The target is a bacterial GIY-YIG domain-containing protein.

Target sequence: MANRTYYVYLLSNKSGSVLYVGVTNDLQRRVLEHKSGYNPGSFTSRYKVHKLVWWEELPSPEEAIAREKQLKGGSRARKVQLIQAHNPQWLDLSQGWYD

Starting minibinder sequence: QSEKYEQAFRDFLELTRSFYEESRDPESKAYLEEQLEEADKLKTKEEVLEAIDEVQKRFEASEEEMARRAAQ

Predicted starting complex, target first:
Amino acid sequence: MANRTYYVYLLSNKSGSVLYVGVTNDLQRRVLEHKSGYNPGSFTSRYKVHKLVWWEELPSPEEAIAREKQLKGGSRARKVQLIQAHNPQWLDLSQGWYD
Amino acid sequence: QSEKYEQAFRDFLELTRSFYEESRDPESKAYLEEQLEEADKLKTKEEVLEAIDEVQKRFEASEEEMARRAAQ
Repeated sequence: MANRTYYVYLLSNKSGSVLYVGVTNDLQRRVLEHKSGYNPGSFTSRYKVHKLVWWEELPSPEEAIAREKQLKGGSRARKVQLIQAHNPQWLDLSQGWYD
Repeated sequence: QSEKYEQAFRDFLELTRSFYEESRDPESKAYLEEQLEEADKLKTKEEVLEAIDEVQKRFEASEEEMARRAAQ
């Protein structure tokens, strides 16, 4: 019943100059929350950082939290490498999710 | 020089100024002010993008520390 999959993900603003690292157990809902401005004082709402450019599944919350911390503390270049490997055009990977 | 450099540079200034105004930590404010004063040293798009990432990390760390202290 419960979804045991966890997600670490990257959002970008329109130009790709600002990146955000997040973790969730429900990627589709979380991305919608970012896009809709559900929390209007949040970083992603204020700076319009809501294009989903990369994500990764992990089997446990501990691994997902560790991965999130690794990416947050790491270089921009590292995050860009993850994006470029499978999304070199920086497309919004959530396109079509909410139609 | 390029439109992409100029856009990244405007993003840097806008973001860093916003963090400066919102930070209540004097050390974080001083760091952010210095980044604004030294912005003209960022000569390439890559340097600007790295600077954005760094000011964001520093601001987030400062906010995390302030939240930790308020919870004590």

Every structure and every change in binding described here is computed, not measured.

## Round 1

Claim: mutating the binder's Phe19 to Leu and Ile52 to Thr improves on the template, the best design so far (here, the starting one). Agree or disagree?

Prediction: Disagree; it binds worse. In the binder's first helix, Phe19 rests against the target's Phe43 and Tyr47, whereas Leu only grazes Tyr47. In the third helix, Ile52 packs against target Ser17, while Thr just brushes Ser17 and Val18. Both smaller side chains probably leave the interface less well filled, so the template stays.

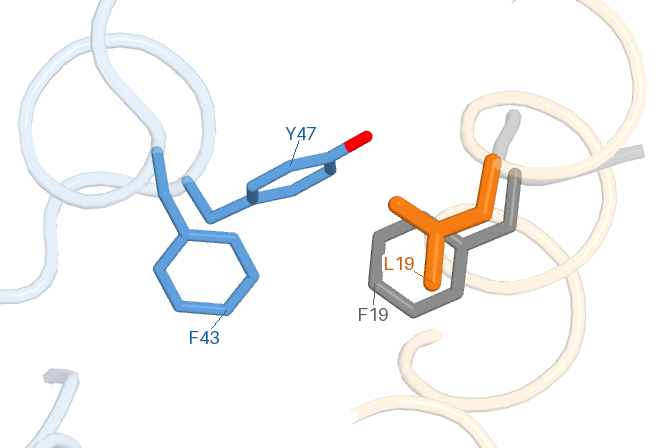
Phe19 to Leu beside Phe43 and Tyr47, with the old side chain gray, the new one orange and target residues blue. Each close-up shows one of several predicted models, with close polar atoms joined by dashes; the discussion ignores those that don't recur across predictions.

## Round 2

If binder Asp11 became Asn and Leu49 became Tyr, would binding suffer?

Prediction: Yes, badly. Asp11, in the first helix, hydrogen-bonds to Ser15 and Ser17 in a target loop. Leu49, in the third, lies against target Ser17 and Arg76. The variant has no reliable modelled placement on the target. Neutral Asn may accept those hydrogen bonds less well, or Tyr may be too bulky.

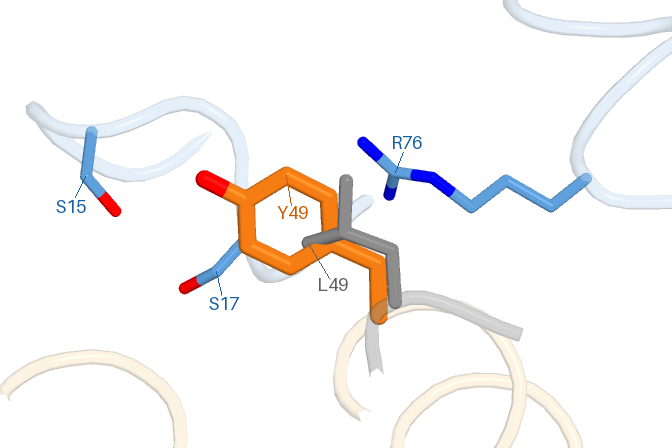
Leu49 to Tyr, with target Ser15, Ser17 and Arg76.

## Round 3

Can a binder with Phe19 to Met and Leu49 to Lys out-bind the template?

Prediction: No, it falls short. Met still meets target Phe43 but loses Tyr47. Lys keeps leucine's contacts, yet brings a positive charge close to the target's positive Arg76. Lost aromatic packing and repulsion may outweigh two gains elsewhere: binder Asp11 hydrogen-bonds to target Asn13, and binder Lys57 meets target Gly73.

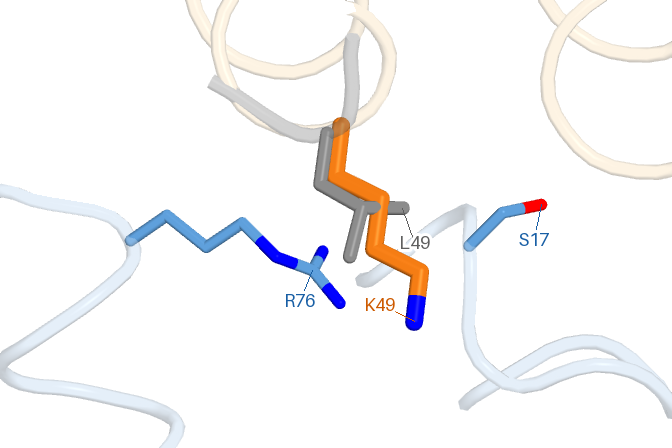
Leu49 to Lys, with target Ser17 and Arg76.

## Round 4

Claim: the binder with Leu15 to Lys and Leu49 to Ile beats the template. Agree or disagree?

Prediction: Disagree; it binds far worse. Leu15, in the first helix, shares the target's Phe43 and Tyr47 with binder Phe19. No dependable complex emerges for the variant. Burying a charge against those rings is a likely cost, though the differently branched Ile49 may contribute.

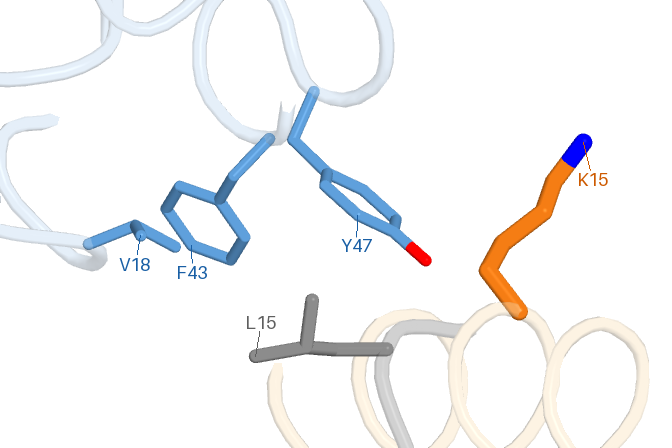
Leu15 to Lys, overlaid on the template's pose, with target Val18, Phe43 and Tyr47.

## Round 5

Would binding suffer if binder Ser18 became Ile and Phe19 became Lys?

Prediction: Yes, severely. Ser18, in the first helix, hydrogen-bonds to target Arg46 and Tyr47, and the variant's position on the target is uncertain. Ile may crowd that spot, while Lys puts a charge where a ring met the target's aromatic pair.

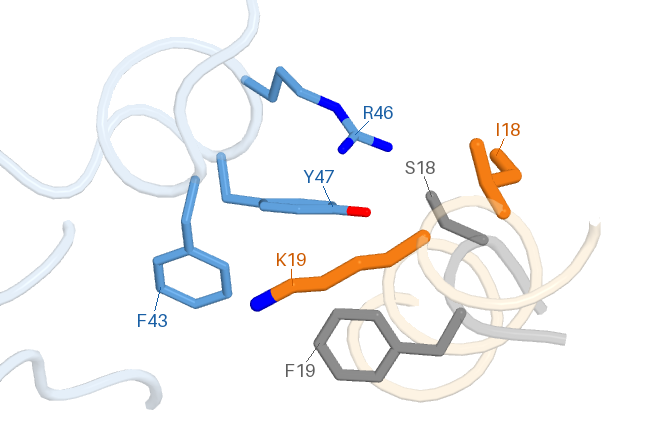
Phe19 to Lys and Ser18 to Ile, overlaid on the template's pose, with target Phe43, Arg46 and Tyr47.

## Round 6

Can a binder carrying Glu50 to Ala and Asp53 to Met outdo the template?

Prediction: No, it falls far short. In the third helix, Glu50 only skims target Arg76, but Asp53 lies against it and forms a salt bridge with target Lys79. The variant finds no convincing fit, plausibly because two negative charges vanish opposite a positive patch.

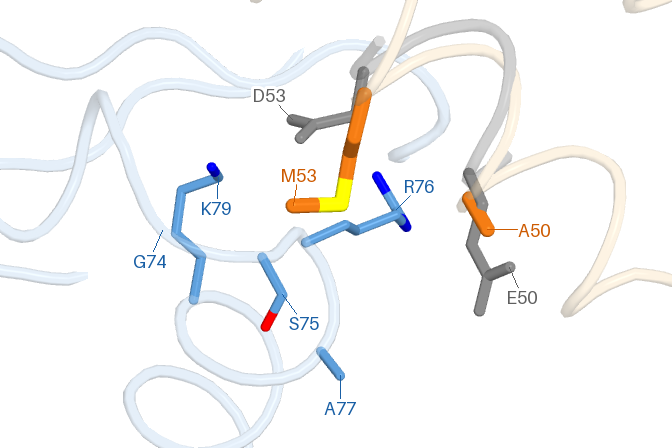
Asp53 to Met and Glu50 to Ala, overlaid on the template's pose, near target Arg76 and Lys79.

## Round 7

Claim: Phe19 to Glu with Glu22 to Leu makes a better binder. Agree or disagree?

Prediction: Disagree; it binds much worse. Glu22, in the first helix, forms a salt bridge with target Arg46, which Leu cannot do. Glu19, meanwhile, offers a charge to the target's aromatic rings. Both substitutions look mismatched, and no trustworthy binding arrangement results.

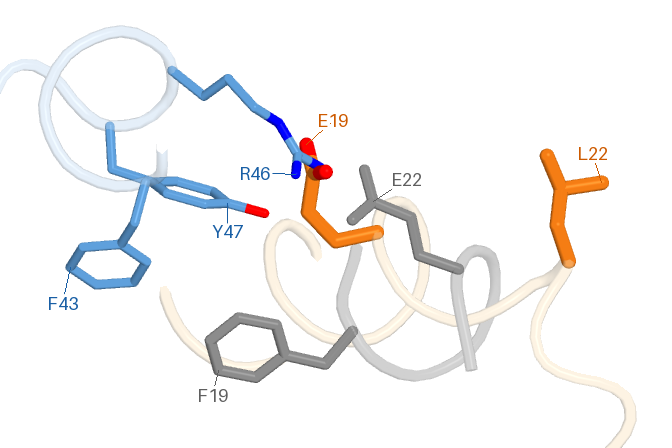
Phe19 to Glu and Glu22 to Leu, overlaid on the template's pose, with target Phe43, Arg46 and Tyr47.

## Round 8

If binder Leu15 became Phe and Leu49 became Arg, would binding suffer?

Prediction: Yes, greatly. The variant cannot be placed with confidence. Phe is hydrophobic but may not fit the space leucine fills against target Phe43 and Tyr47, and Arg49 would face the like-charged target Arg76. Either could be responsible.

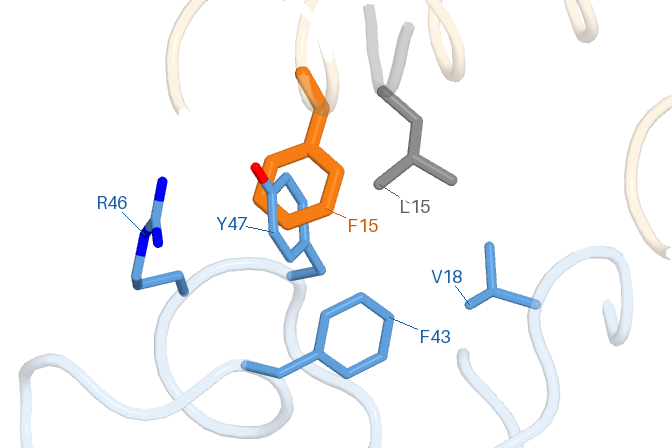
Leu15 to Phe, overlaid on the template's pose, with target Val18, Phe43, Arg46 and Tyr47.

## Round 9

Can the binder with Asp11 to Gly and Ser18 to Asn out-bind the template?

Prediction: No, it trails by a wide margin. Gly has no side chain to hydrogen-bond with target Ser15 and Ser17, and Asn needs more room than Ser beside target Arg46 and Tyr47. How this variant would sit is unresolved, but as in round 2, losing Asp11 is a suspect.

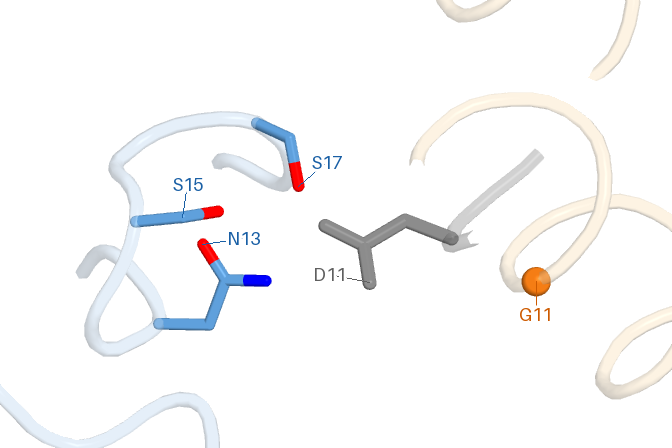
Asp11 to Gly, overlaid on the template's pose, with target Asn13, Ser15 and Ser17.

## Round 10

Claim: the binder with Leu49 to Met and Asp53 to Tyr surpasses the template. Agree or disagree?

Prediction: Disagree; it binds far worse. Both original residues touch target Arg76, and the variant has no credible bound structure. Met is a fairly mild replacement, so suspicion leans toward Tyr, which adds bulk and gives up the salt bridge to target Lys79.

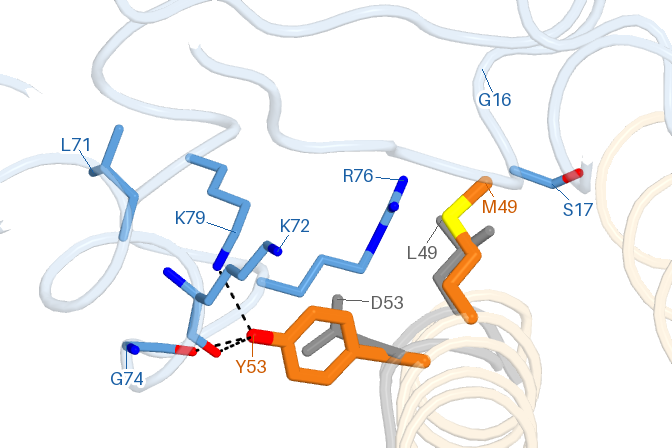
Asp53 to Tyr and Leu49 to Met, near target Ser17, Arg76 and Lys79.

## Round 11

Would binding suffer with the binder mutations Leu49 to Asp and Ile52 to Tyr?

Prediction: Yes, sharply. Both original side chains pack against target Ser17, and the variant's placement is unreliable. Although Asp complements the charge of target Arg76, it sacrifices leucine's nonpolar surface, and Tyr52 may be too large for its site.

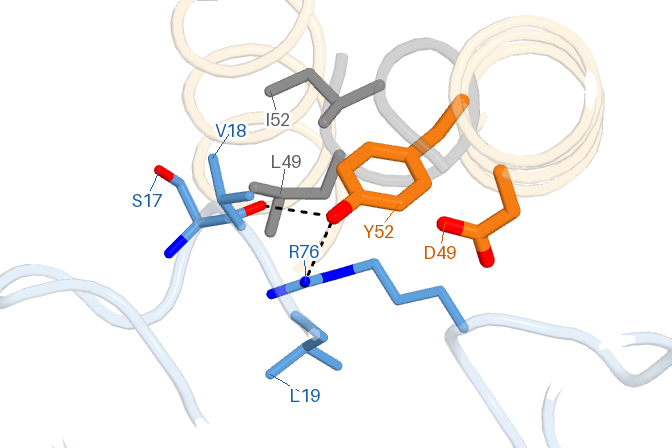
Ile52 to Tyr and Leu49 to Asp, with target Ser17, Val18, Leu19 and Arg76.

## Round 12

Can a binder with Ser18 to Gly and Glu63 to Gln out-bind the template?

Prediction: Yes, it can, and it becomes the template. Gly gives up serine's hydrogen bonds to target Arg46 and Tyr47, keeping only slight contact with Tyr47. Position 63, in the third helix, has no consistent target contact before or after. These contacts do not explain the gain, though they suggest serine's hydrogen bonds are dispensable.

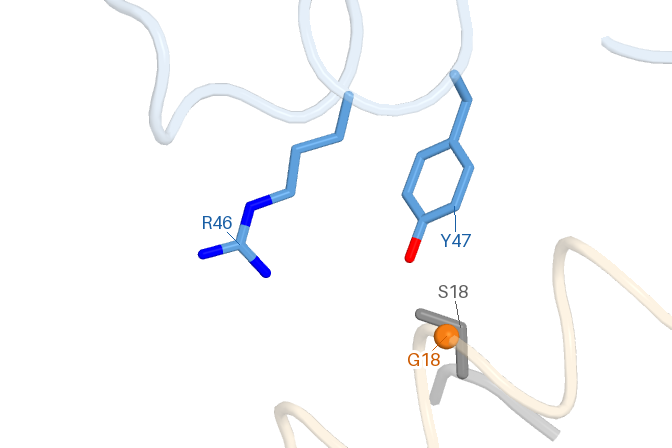
Ser18 to Gly, with target Arg46 and Tyr47.

## Round 13

Claim: adding Lys4 to Glu and Phe12 to Tyr to the new template makes a better binder. Agree or disagree?

Prediction: Agree, it binds better, and both mutations carry forward. Neither first-helix position touches the target steadily, before or after. An effect on the binder's own fold or overall charge is possible, but the contacts give no explanation.

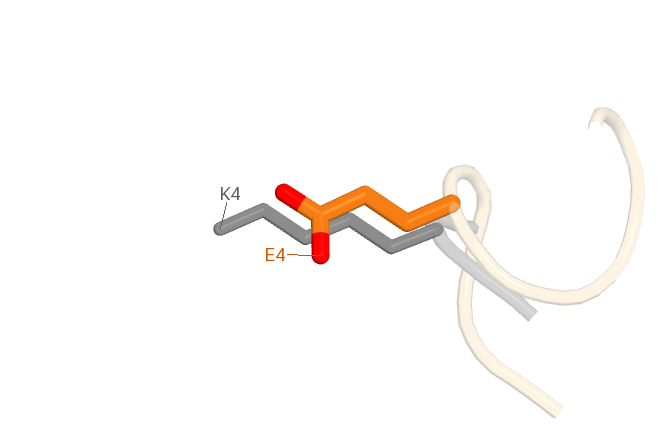
Lys4 to Glu, with no target residue close enough to be drawn.

## Round 14

If binder Phe19 became Gln and Glu50 became Asp, would binding suffer?

Prediction: Yes, heavily. In the current template, Phe19 packs against target Phe43, while Glu50 has no regular target contact. The variant does not settle convincingly on the target, probably because a polar amide replaces the ring.

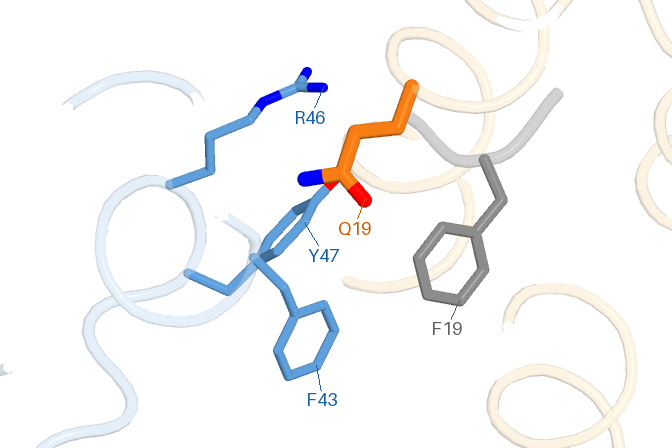
Phe19 to Gln, overlaid on the template's pose, with target Phe43, Arg46 and Tyr47.

## Round 15

Can a binder with Glu6 to Gln and Phe19 to Gln beat the template?

Prediction: No, it falls far short, again without a reliable complex. Glu6, in the first helix, makes no lasting target contact. Gln19 has now accompanied a large loss with two different partner mutations, strengthening the inference that Phe19's packing against target Phe43 matters.

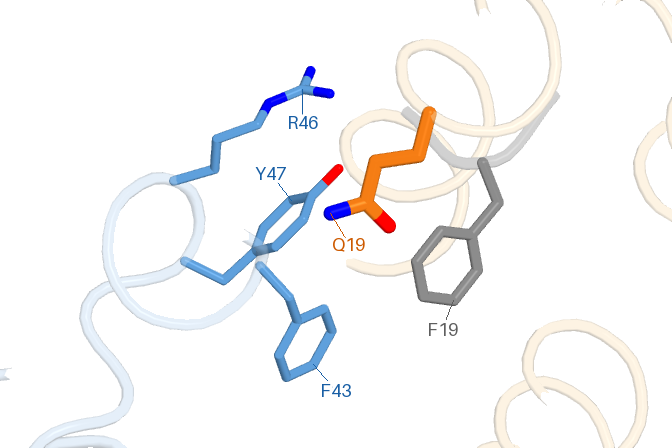
Phe19 to Gln, overlaid on the template's pose, beside target Phe43, Arg46 and Tyr47.

## Round 16

Claim: the binder with Phe9 to Tyr and Lys57 to Ala improves on the template. Agree or disagree?

Prediction: Agree, it binds better, and both mutations are kept. Lys57, in the third helix, hydrogen-bonds to the backbone of target Gly74 but sits near the like-charged target Lys79. Ala makes neither interaction, and binder Asp53 shifts its salt bridge from Lys79 to target Arg76. Relieved repulsion may help, although a contribution from first-helix position 9, which has no steady target contact in either form, cannot be excluded.

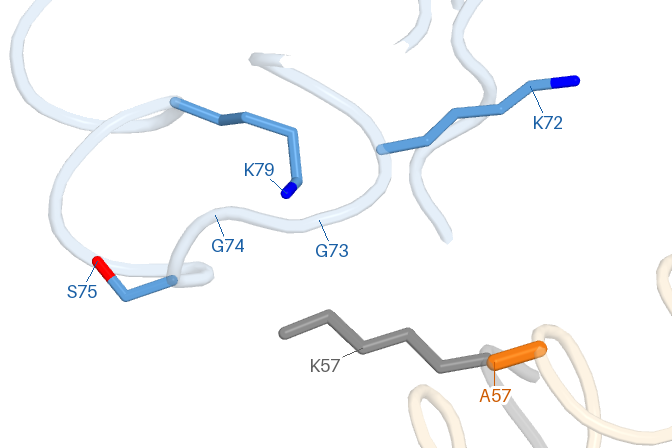
Lys57 to Ala, near target Lys72, Gly74 and Lys79.

## What the target wants

The best design overall combines the mutations of rounds 12, 13 and 16. It has a confidently modelled interface and is predicted to bind far better than the starting design.

Final sequence: QSEEYEQAYRDYLELTRGFYEESRDPESKAYLEEQLEEADKLKTKEEVLEAIDEVQARFEASQEEMARRAAQ

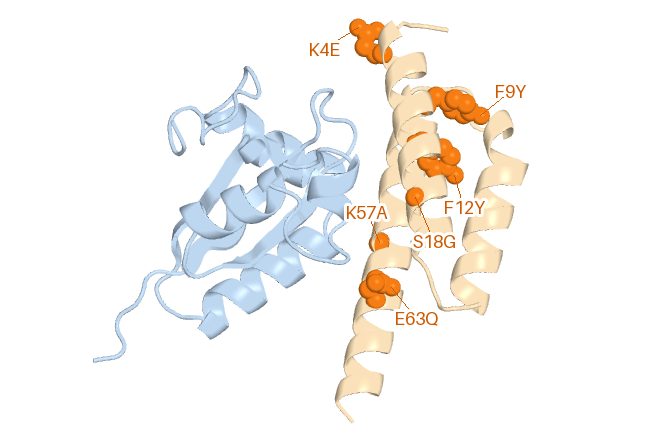
The final complex, with the target pale blue, the binder pale orange and side chains that differ from the start shown as orange spheres.

Because mutations came in pairs, preferences at single positions are inferences. The predictions favor hydrophobic binder residues against the target's aromatic patch: Leu15 against Val18, Phe43 and Tyr47, and Phe19 against Phe43. Variants with Leu or Met at binder position 19 fare worse, and those with polar or charged residues there far worse.

At the target loop, they favor binder Asp11, hydrogen-bonding to Asn13, Ser15 and Ser17, with the aliphatic Leu49 and Ile52 packed against Ser17. Binder Gln56, never mutated, hydrogen-bonds to the backbone of target Leu19.

They also favor acidic binder residues opposite the target's positive charges: Glu22 for Arg46, Asp53 for Arg76 and the untested Glu64 for Lys72. They lean against positive charge at binder positions 49 and 57, extra bulk at 15, 18 and 52, and any replacement of Leu49 tried here.